# Minibinder mutants against methylated-DNA--[protein]-cysteine S-methyltransferase

The target was methylated-DNA--[protein]-cysteine S-methyltransferase.

Target sequence: MSTNPDFFDRVYQVVEAIPHGRVTTYGHIARHLGLASSARTVGWALGSAGASHLPCHRVVNRFGALTGRMKFRTPFAMEESLRSEGVTFLDDGTVDLSLHLWDPGEPDG

Starting binder sequence: SEPLMRKHYKVIRKLEKEVAKSESKKKAKKVFQLITNFYTYFDDEDEPKTDEQNRAAFRKLLRDAKKILNQ

The predicted pose of the binder on its target:
Amino acid sequence: MSTNPDFFDRVYQVVEAIPHGRVTTYGHIARHLGLASSARTVGWALGSAGASHLPCHRVVNRFGALTGRMKFRTPFAMEESLRSEGVTFLDDGTVDLSLHLWDPGEPDG
Amino acid sequence: SEPLMRKHYKVIRKLEKEVAKSESKKKAKKVFQLITNFYTYFDDEDEPKTDEQNRAAFRKLLRDAKKILNQ
């Protein structure tokens, strides 16, 4: 397992910047940081203790699915947090990325 | 493929709603973990899965979830 403290801190800085009511994806974070095709390593960083106080509920997969749900106190907490922020979902249970996607490479959002 | 995954997600969403009505939070947690594992299996950008592999994994998800909910 490749764990670079500088990489984890860079991931955390991006996650901290995700606006309220918006989401981003593991892939968008990875591409922004220059570690091509490493959405998996972003997921590893978000699963570590260093991410415990960040808005990790705002990070979803490339389809908008809540693949991180099991890291929260209940299996429902991630969706509840997003809904409380005004995030809407498609009928397949994924976030409507057309409305809510924030790309860290485009700060104006 | 994305159309296949969207079909699977719709079925999974119905399963999630059924599990949310479950009186057993322990069973619900187990089924949500199975769902998460399925998403992680398919979402591996380093090793894309074929539609046949995806269908096989989806059938296993449904079978395992049914087993848990019937316990």

All structures and binding outcomes here were computed predictions, untested by experiment.

1. Asp44→Trp. Against the target, this mutant was predicted to perform on par with the parent sequence, here the starting binder. Asp44, in a binder loop, formed a salt bridge with target Arg40. Tryptophan instead lay against target Tyr26, Ala39 and Arg40, while binder Glu47 picked up a salt bridge to that arginine. The new packing and the replacement charge pair may have offset the loss. The mutation was not kept.

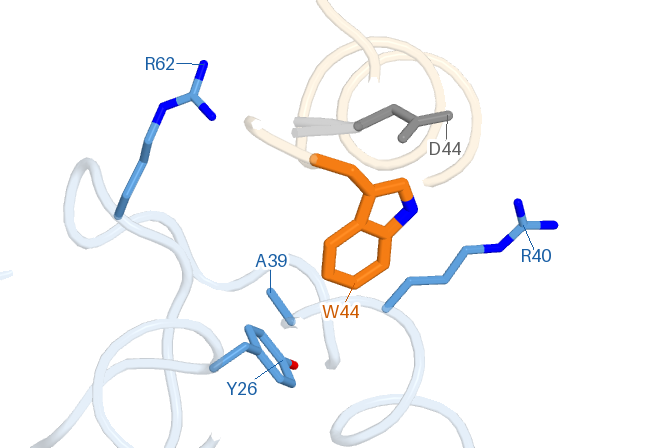
Asp44→Trp, with the old side chain in gray, the new one in orange, and target Tyr26, Ala39, Arg40 and Arg62 in blue. Throughout, dashed lines are the polar contacts of just the one model drawn; the text follows the consensus of the predictions, so the two can differ.

2. Tyr9→Phe. This mutation was expected to leave the binder better able to bind the target. It removed the hydroxyl from an aromatic ring in binder helix 1. Both rings rested against target Phe63, Asp92 and Thr94, so the aromatic packing survived, but the contacts did not explain the gain. The mutant became the parent sequence.

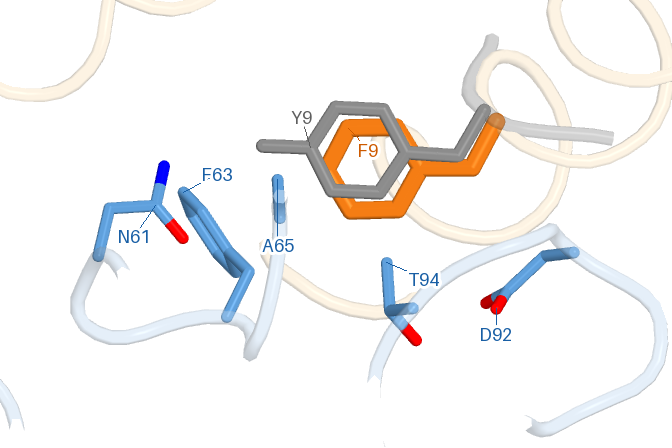
Tyr9→Phe with target Asn61, Phe63, Ala65, Asp92 and Thr94.

3. Asp44→Gln. The takeaway was that predicted binding held steady. The salt bridge from this binder loop position to target Arg40 became a hydrogen bond to the same residue. A neutral amide can still accept a hydrogen bond from arginine, and together with the tryptophan result this suggested that position 44 did not need a negative charge. The parent sequence retained aspartate.

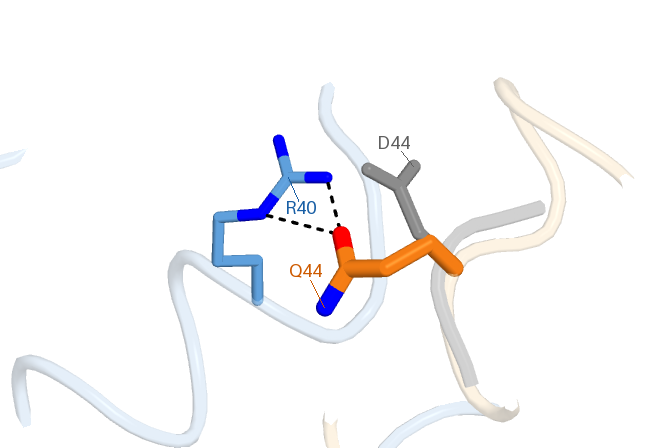
Asp44→Gln beside target Arg40.

4. Ala28→Ile. Introducing this mutation into the binder greatly raised its predicted affinity for the target. Alanine, in binder helix 2, had made no consistent contact, whereas isoleucine reached target Phe76. Binder Gln33 also came to rest against target Met70. The larger, branched hydrocarbon probably filled space beside the aromatic ring, burying nonpolar surface that a methyl group could not reach. The mutation was carried forward.

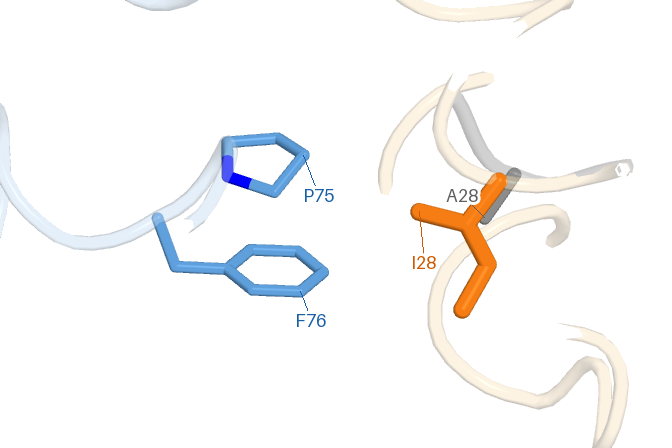
Ala28→Ile with target Pro75 and Phe76.

5. Glu16→Asp. Relative to the parent sequence, this mutation sharply reduced predicted binding. The acid in binder helix 1 kept its salt bridge to target Arg69 despite being one methylene shorter. Elsewhere, however, binder Ile28 lost contact with target Phe76, and binder Gln33 with target Met70. One possible reading was that holding the charge pair with a shorter side chain shifted the binder at the expense of that packing. Glutamate was retained.

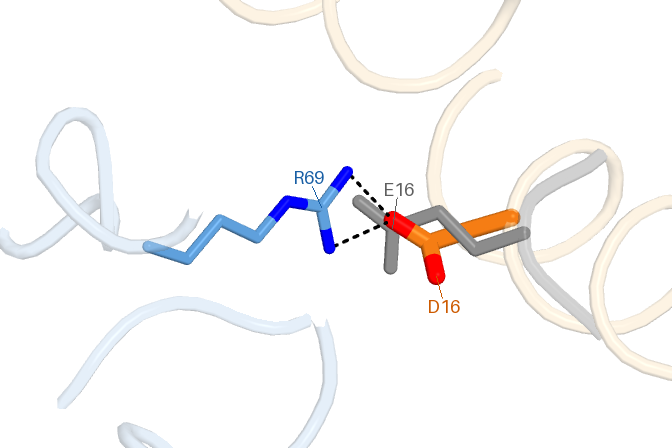
Glu16→Asp beside target Arg69.

6. Phe9→Tyr. Put simply, this mutant was predicted to stick to the target about as tightly as the parent sequence. Tyrosine kept the contacts with target Phe63, Asp92 and Thr94, and added packing against Ala65 and a hydrogen bond to Asn61. Meanwhile, binder Phe42 lost its backbone hydrogen bond to target Arg62. These changes may have cancelled out, and the earlier advantage of phenylalanine apparently depended on the surrounding sequence. Binder Phe9 stayed.

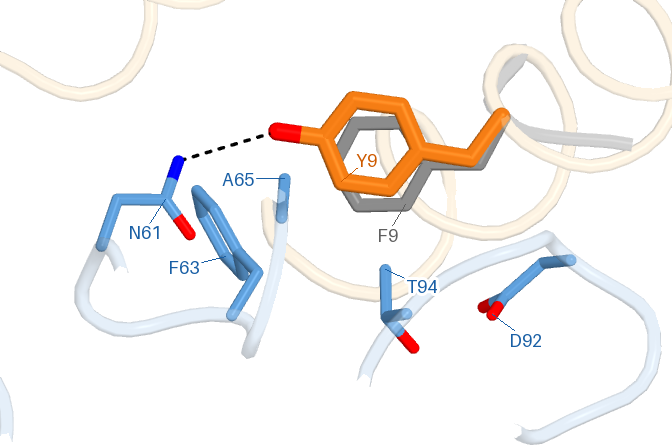
Phe9→Tyr with target Asn61, Phe63, Ala65, Asp92 and Thr94.

7. Asp46→Gln. Against the target, the modelled mutant performed about as well as the parent sequence. Asp46, in a binder loop, only grazed target Ser37, Ser38 and Arg40, and glutamine made no lasting contact at all. Binder Asp43 gained a hydrogen bond to target Asn61. The original side chain at position 46 seemed to contribute too little to be missed. The mutation was not adopted.

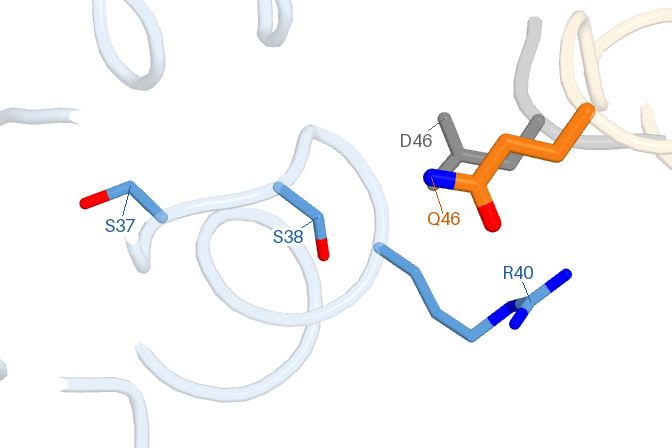
Asp46→Gln with target Ser37, Ser38 and Arg40.

8. Asp46→Tyr. This mutation was expected to leave the binder just as able to bind the target. The larger ring turned a glancing approach into packing against target Ser38 and Arg40. Contact between a loop and these polar residues may have buried too little nonpolar surface to matter. The parent sequence was unchanged.

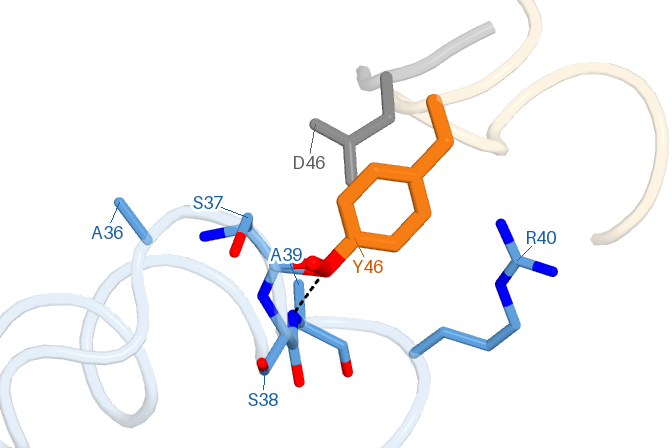
Asp46→Tyr with target Ala36, Ser37, Ser38, Ala39 and Arg40.

9. Arg13→Tyr. The upshot was that computed binding stayed level. In binder helix 1, Arg13 formed a salt bridge with target Glu79 and lay against Asp92 and Gly93, but also sat near the positive charge of target Arg83. Tyrosine gave up the salt bridge, hydrogen-bonded to Arg83 and touched target Asp91, Asp92 and Gly93. Binder Glu16 also ended up near the like-charged target Glu79. Gains and losses probably balanced in this patch of mixed charge, and arginine was retained.

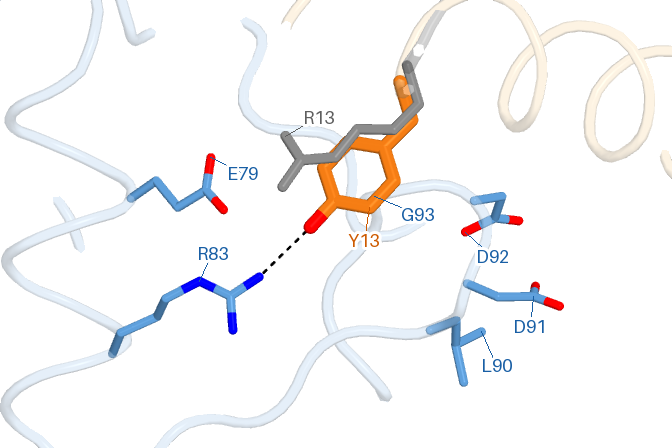
Arg13→Tyr with target Glu79, Arg83, Leu90, Asp91, Asp92 and Gly93.

10. Thr36→Asp. Introducing this mutation into binder helix 2 lowered the predicted affinity. Threonine had rested against target Thr67, whereas aspartate lay against target Arg69 and formed a salt bridge with it. A carboxylate is costly to strip of water, and the new charge pair may not have repaid both that cost and the lost Thr67 contact. The mutation was dropped.

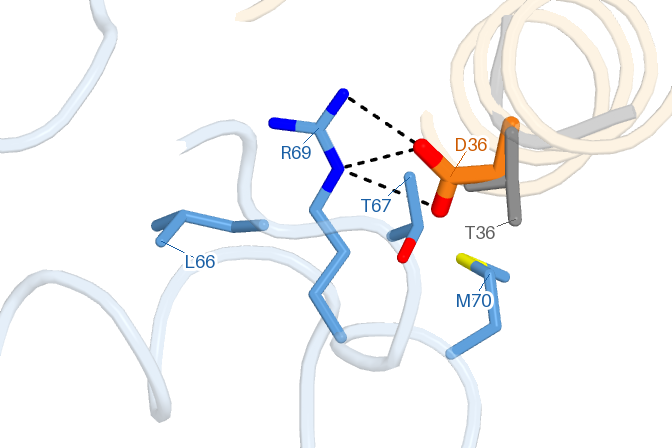
Thr36→Asp with target Leu66, Thr67, Arg69 and Met70.

11. Met5→Leu. The effect on predicted binding, relative to the parent sequence, was an improvement. Both side chains in binder helix 1 leaned on target Phe63, and the less flexible leucine may have fitted the ring at a lower cost in lost motion. Elsewhere, binder Asp43 exchanged its salt bridge with target Arg62 for a hydrogen bond to target Asn61, and binder Glu16 came near the negative charge of target Glu79. Neither shift obviously explained the gain. Leu5 joined the parent sequence.

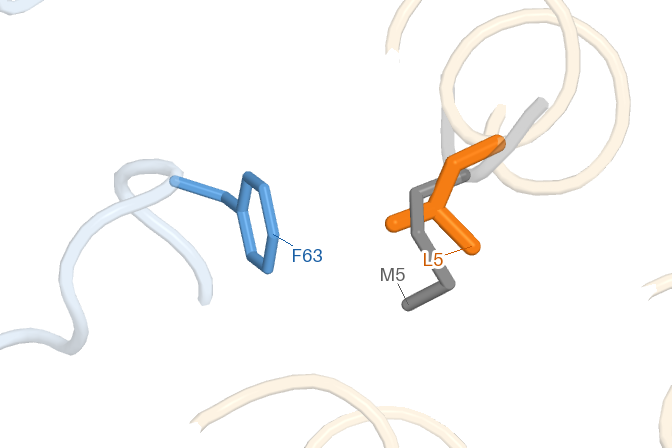
Met5→Leu beside target Phe63.

12. Arg13→Lys. In short, the binder was predicted to hold the target just as before. Lysine preserved the salt bridge to target Glu79, the contact with Gly93 and the proximity to the like-charged Arg83, losing only the packing against target Asp92. Position 13 thus appeared tolerant, with two basic residues and an aromatic one faring alike. The parent sequence kept arginine.

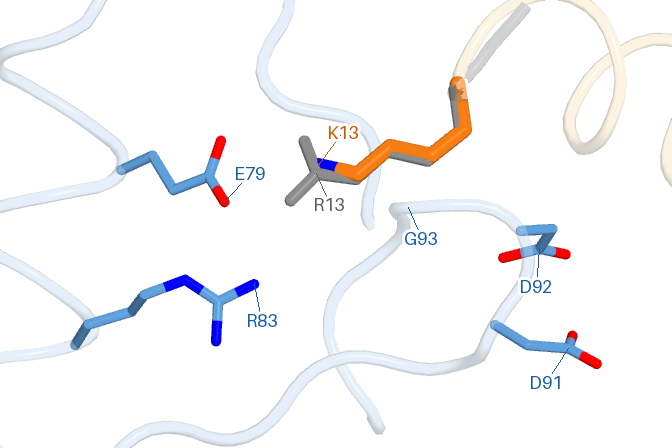
Arg13→Lys with target Glu79, Arg83, Asp91, Asp92 and Gly93.

13. Phe42→Val. Against the target, this mutant was predicted to outperform the parent sequence. Phe42, in binder helix 2, had made a backbone hydrogen bond to target Arg62, while valine only brushed Arg62 and Phe63. Its binder neighbour Asp43 lost the hydrogen bond to target Asn61, but settled against Arg62 and Phe63 and regained the Arg62 salt bridge. Binder Phe9 and Phe32 lost contact with target Thr94 and Met70, respectively. The benefit may have been indirect, with the smaller side chain letting this part of the helix seat differently. Val42 was carried forward.

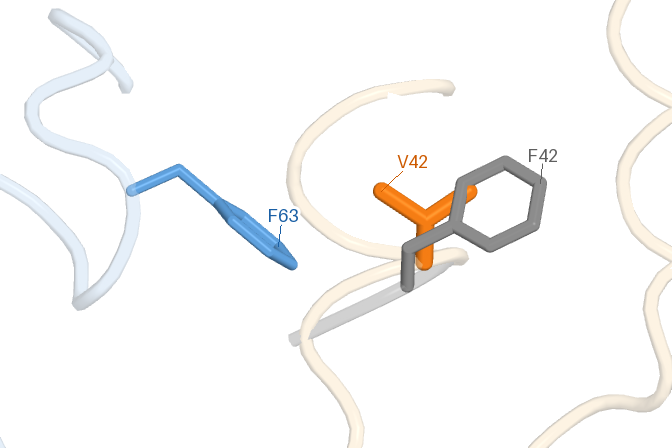
Phe42→Val beside target Phe63.

14. Tyr39→Phe. This mutation was expected to leave the binder's ability to bind about the same. Either ring in binder helix 2 sat against target Ala65. That small nonpolar side chain offers nothing to a hydroxyl, so the ring itself probably supplied the useful contact. Tyrosine remained in the parent sequence.

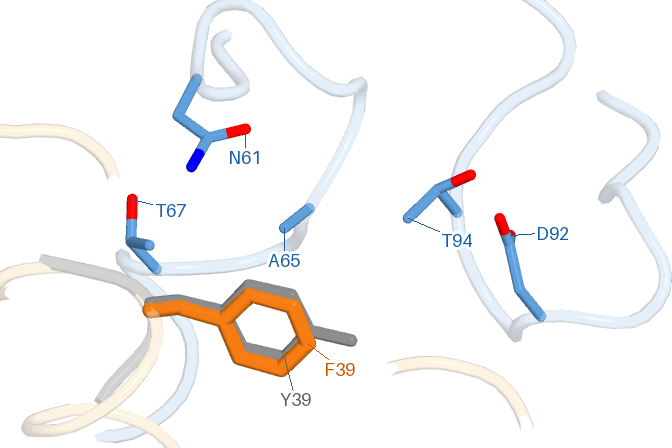
Tyr39→Phe with target Asn61, Ala65, Thr67, Asp92 and Thr94.

15. Asp43→Leu. The takeaway was that predicted binding deteriorated. At this position in binder helix 2, leucine still touched target Asn61 and Phe63 but lost both the packing and the salt bridge with Arg62. New contacts from binder Phe32 and Thr36 to target Met70, and a hydrogen bond from binder Asp46 to target Ser38, did not make up the difference. A small acid probably suited this partly polar site better, although the salt bridge may not have been the whole reason, since the Met5→Leu mutant had improved while losing it. Aspartate was retained.

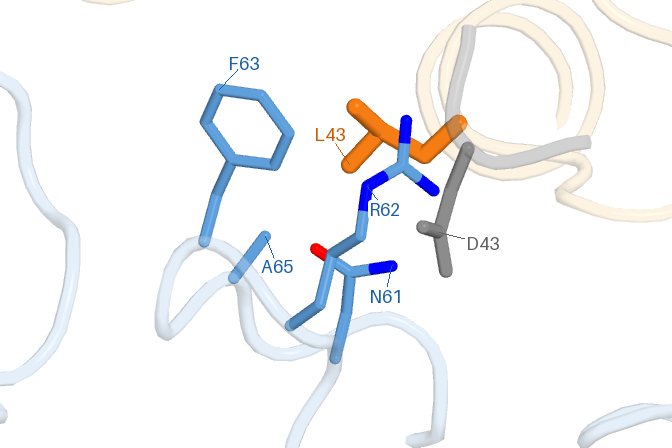
Asp43→Leu with target Asn61, Arg62, Phe63 and Ala65.

16. Thr40→Leu. Relative to the parent sequence, this mutation did essentially nothing to predicted binding. Threonine in binder helix 2 had scarcely reached target Thr67, and the longer leucine made fuller contact, while binder Glu45 lost its packing against target Arg62. A modest gain beside a polar residue may have been offset by that loss. The mutation was not kept.

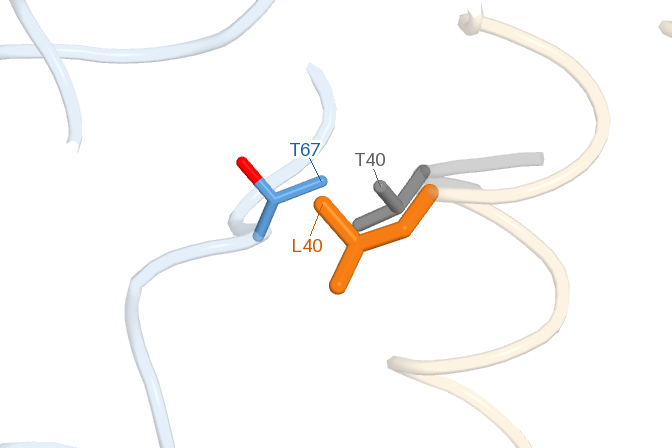
Thr40→Leu beside target Thr67.

The best design overall was mutant 13, which carried Met5→Leu + Tyr9→Phe + Ala28→Ile + Phe42→Val. It was predicted to bind far better than the starting binder, and its interface was modelled with confidence.

Final binder sequence: SEPLLRKHFKVIRKLEKEVAKSESKKKIKKVFQLITNFYTYVDDEDEPKTDEQNRAAFRKLLRDAKKILNQ

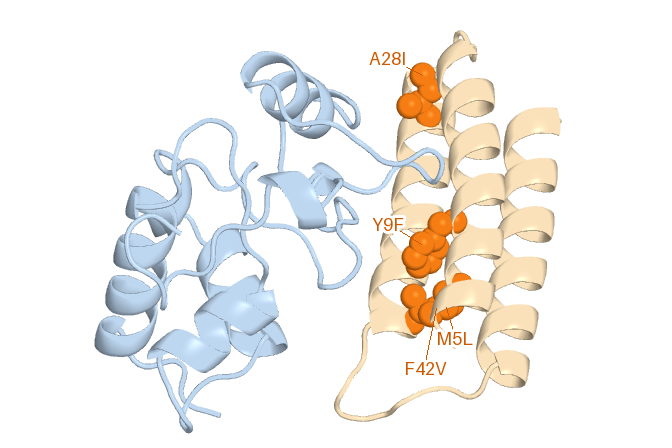
The whole final complex, with the target in pale blue, the binder in pale orange and the side chains that differ from the start as orange spheres.

Taken together, the predictions favored nonpolar packing around two target rings, Phe63 and Phe76. Binder Leu5 and Phe9 covered Phe63, although tyrosine did about as well at position 9 once Ile28 was present. Binder Ala20, Ile28 and Phe32 gathered around Phe76, and the larger hydrophobic residue at position 28 gave the only large single gain. At position 42, valine was favored over phenylalanine despite making little contact itself.

Between and beside those patches, the predictions favored particular polar side chains on the binder: aspartate over leucine at position 43 next to target Arg62, threonine over aspartate at 36 next to target Thr67, and glutamate over aspartate at 16. Length seemed to matter at 16 more than the salt bridge to target Arg69, which the final model lacked. Binder Arg6 and Lys10 paired with target Asp92 and Asp91, respectively, but neither was mutated, so their importance was untested. Binder positions 13, 39, 40, 44 and 46 accepted the replacements tried without benefit.

The changes to avoid, by these predictions, were shortening the acid at binder position 16, placing an acid at 36 and replacing the acid at 43 with a hydrocarbon. An extra contact or salt bridge was not enough in itself, and added bulk paid off only where it met the target's aromatic Phe76.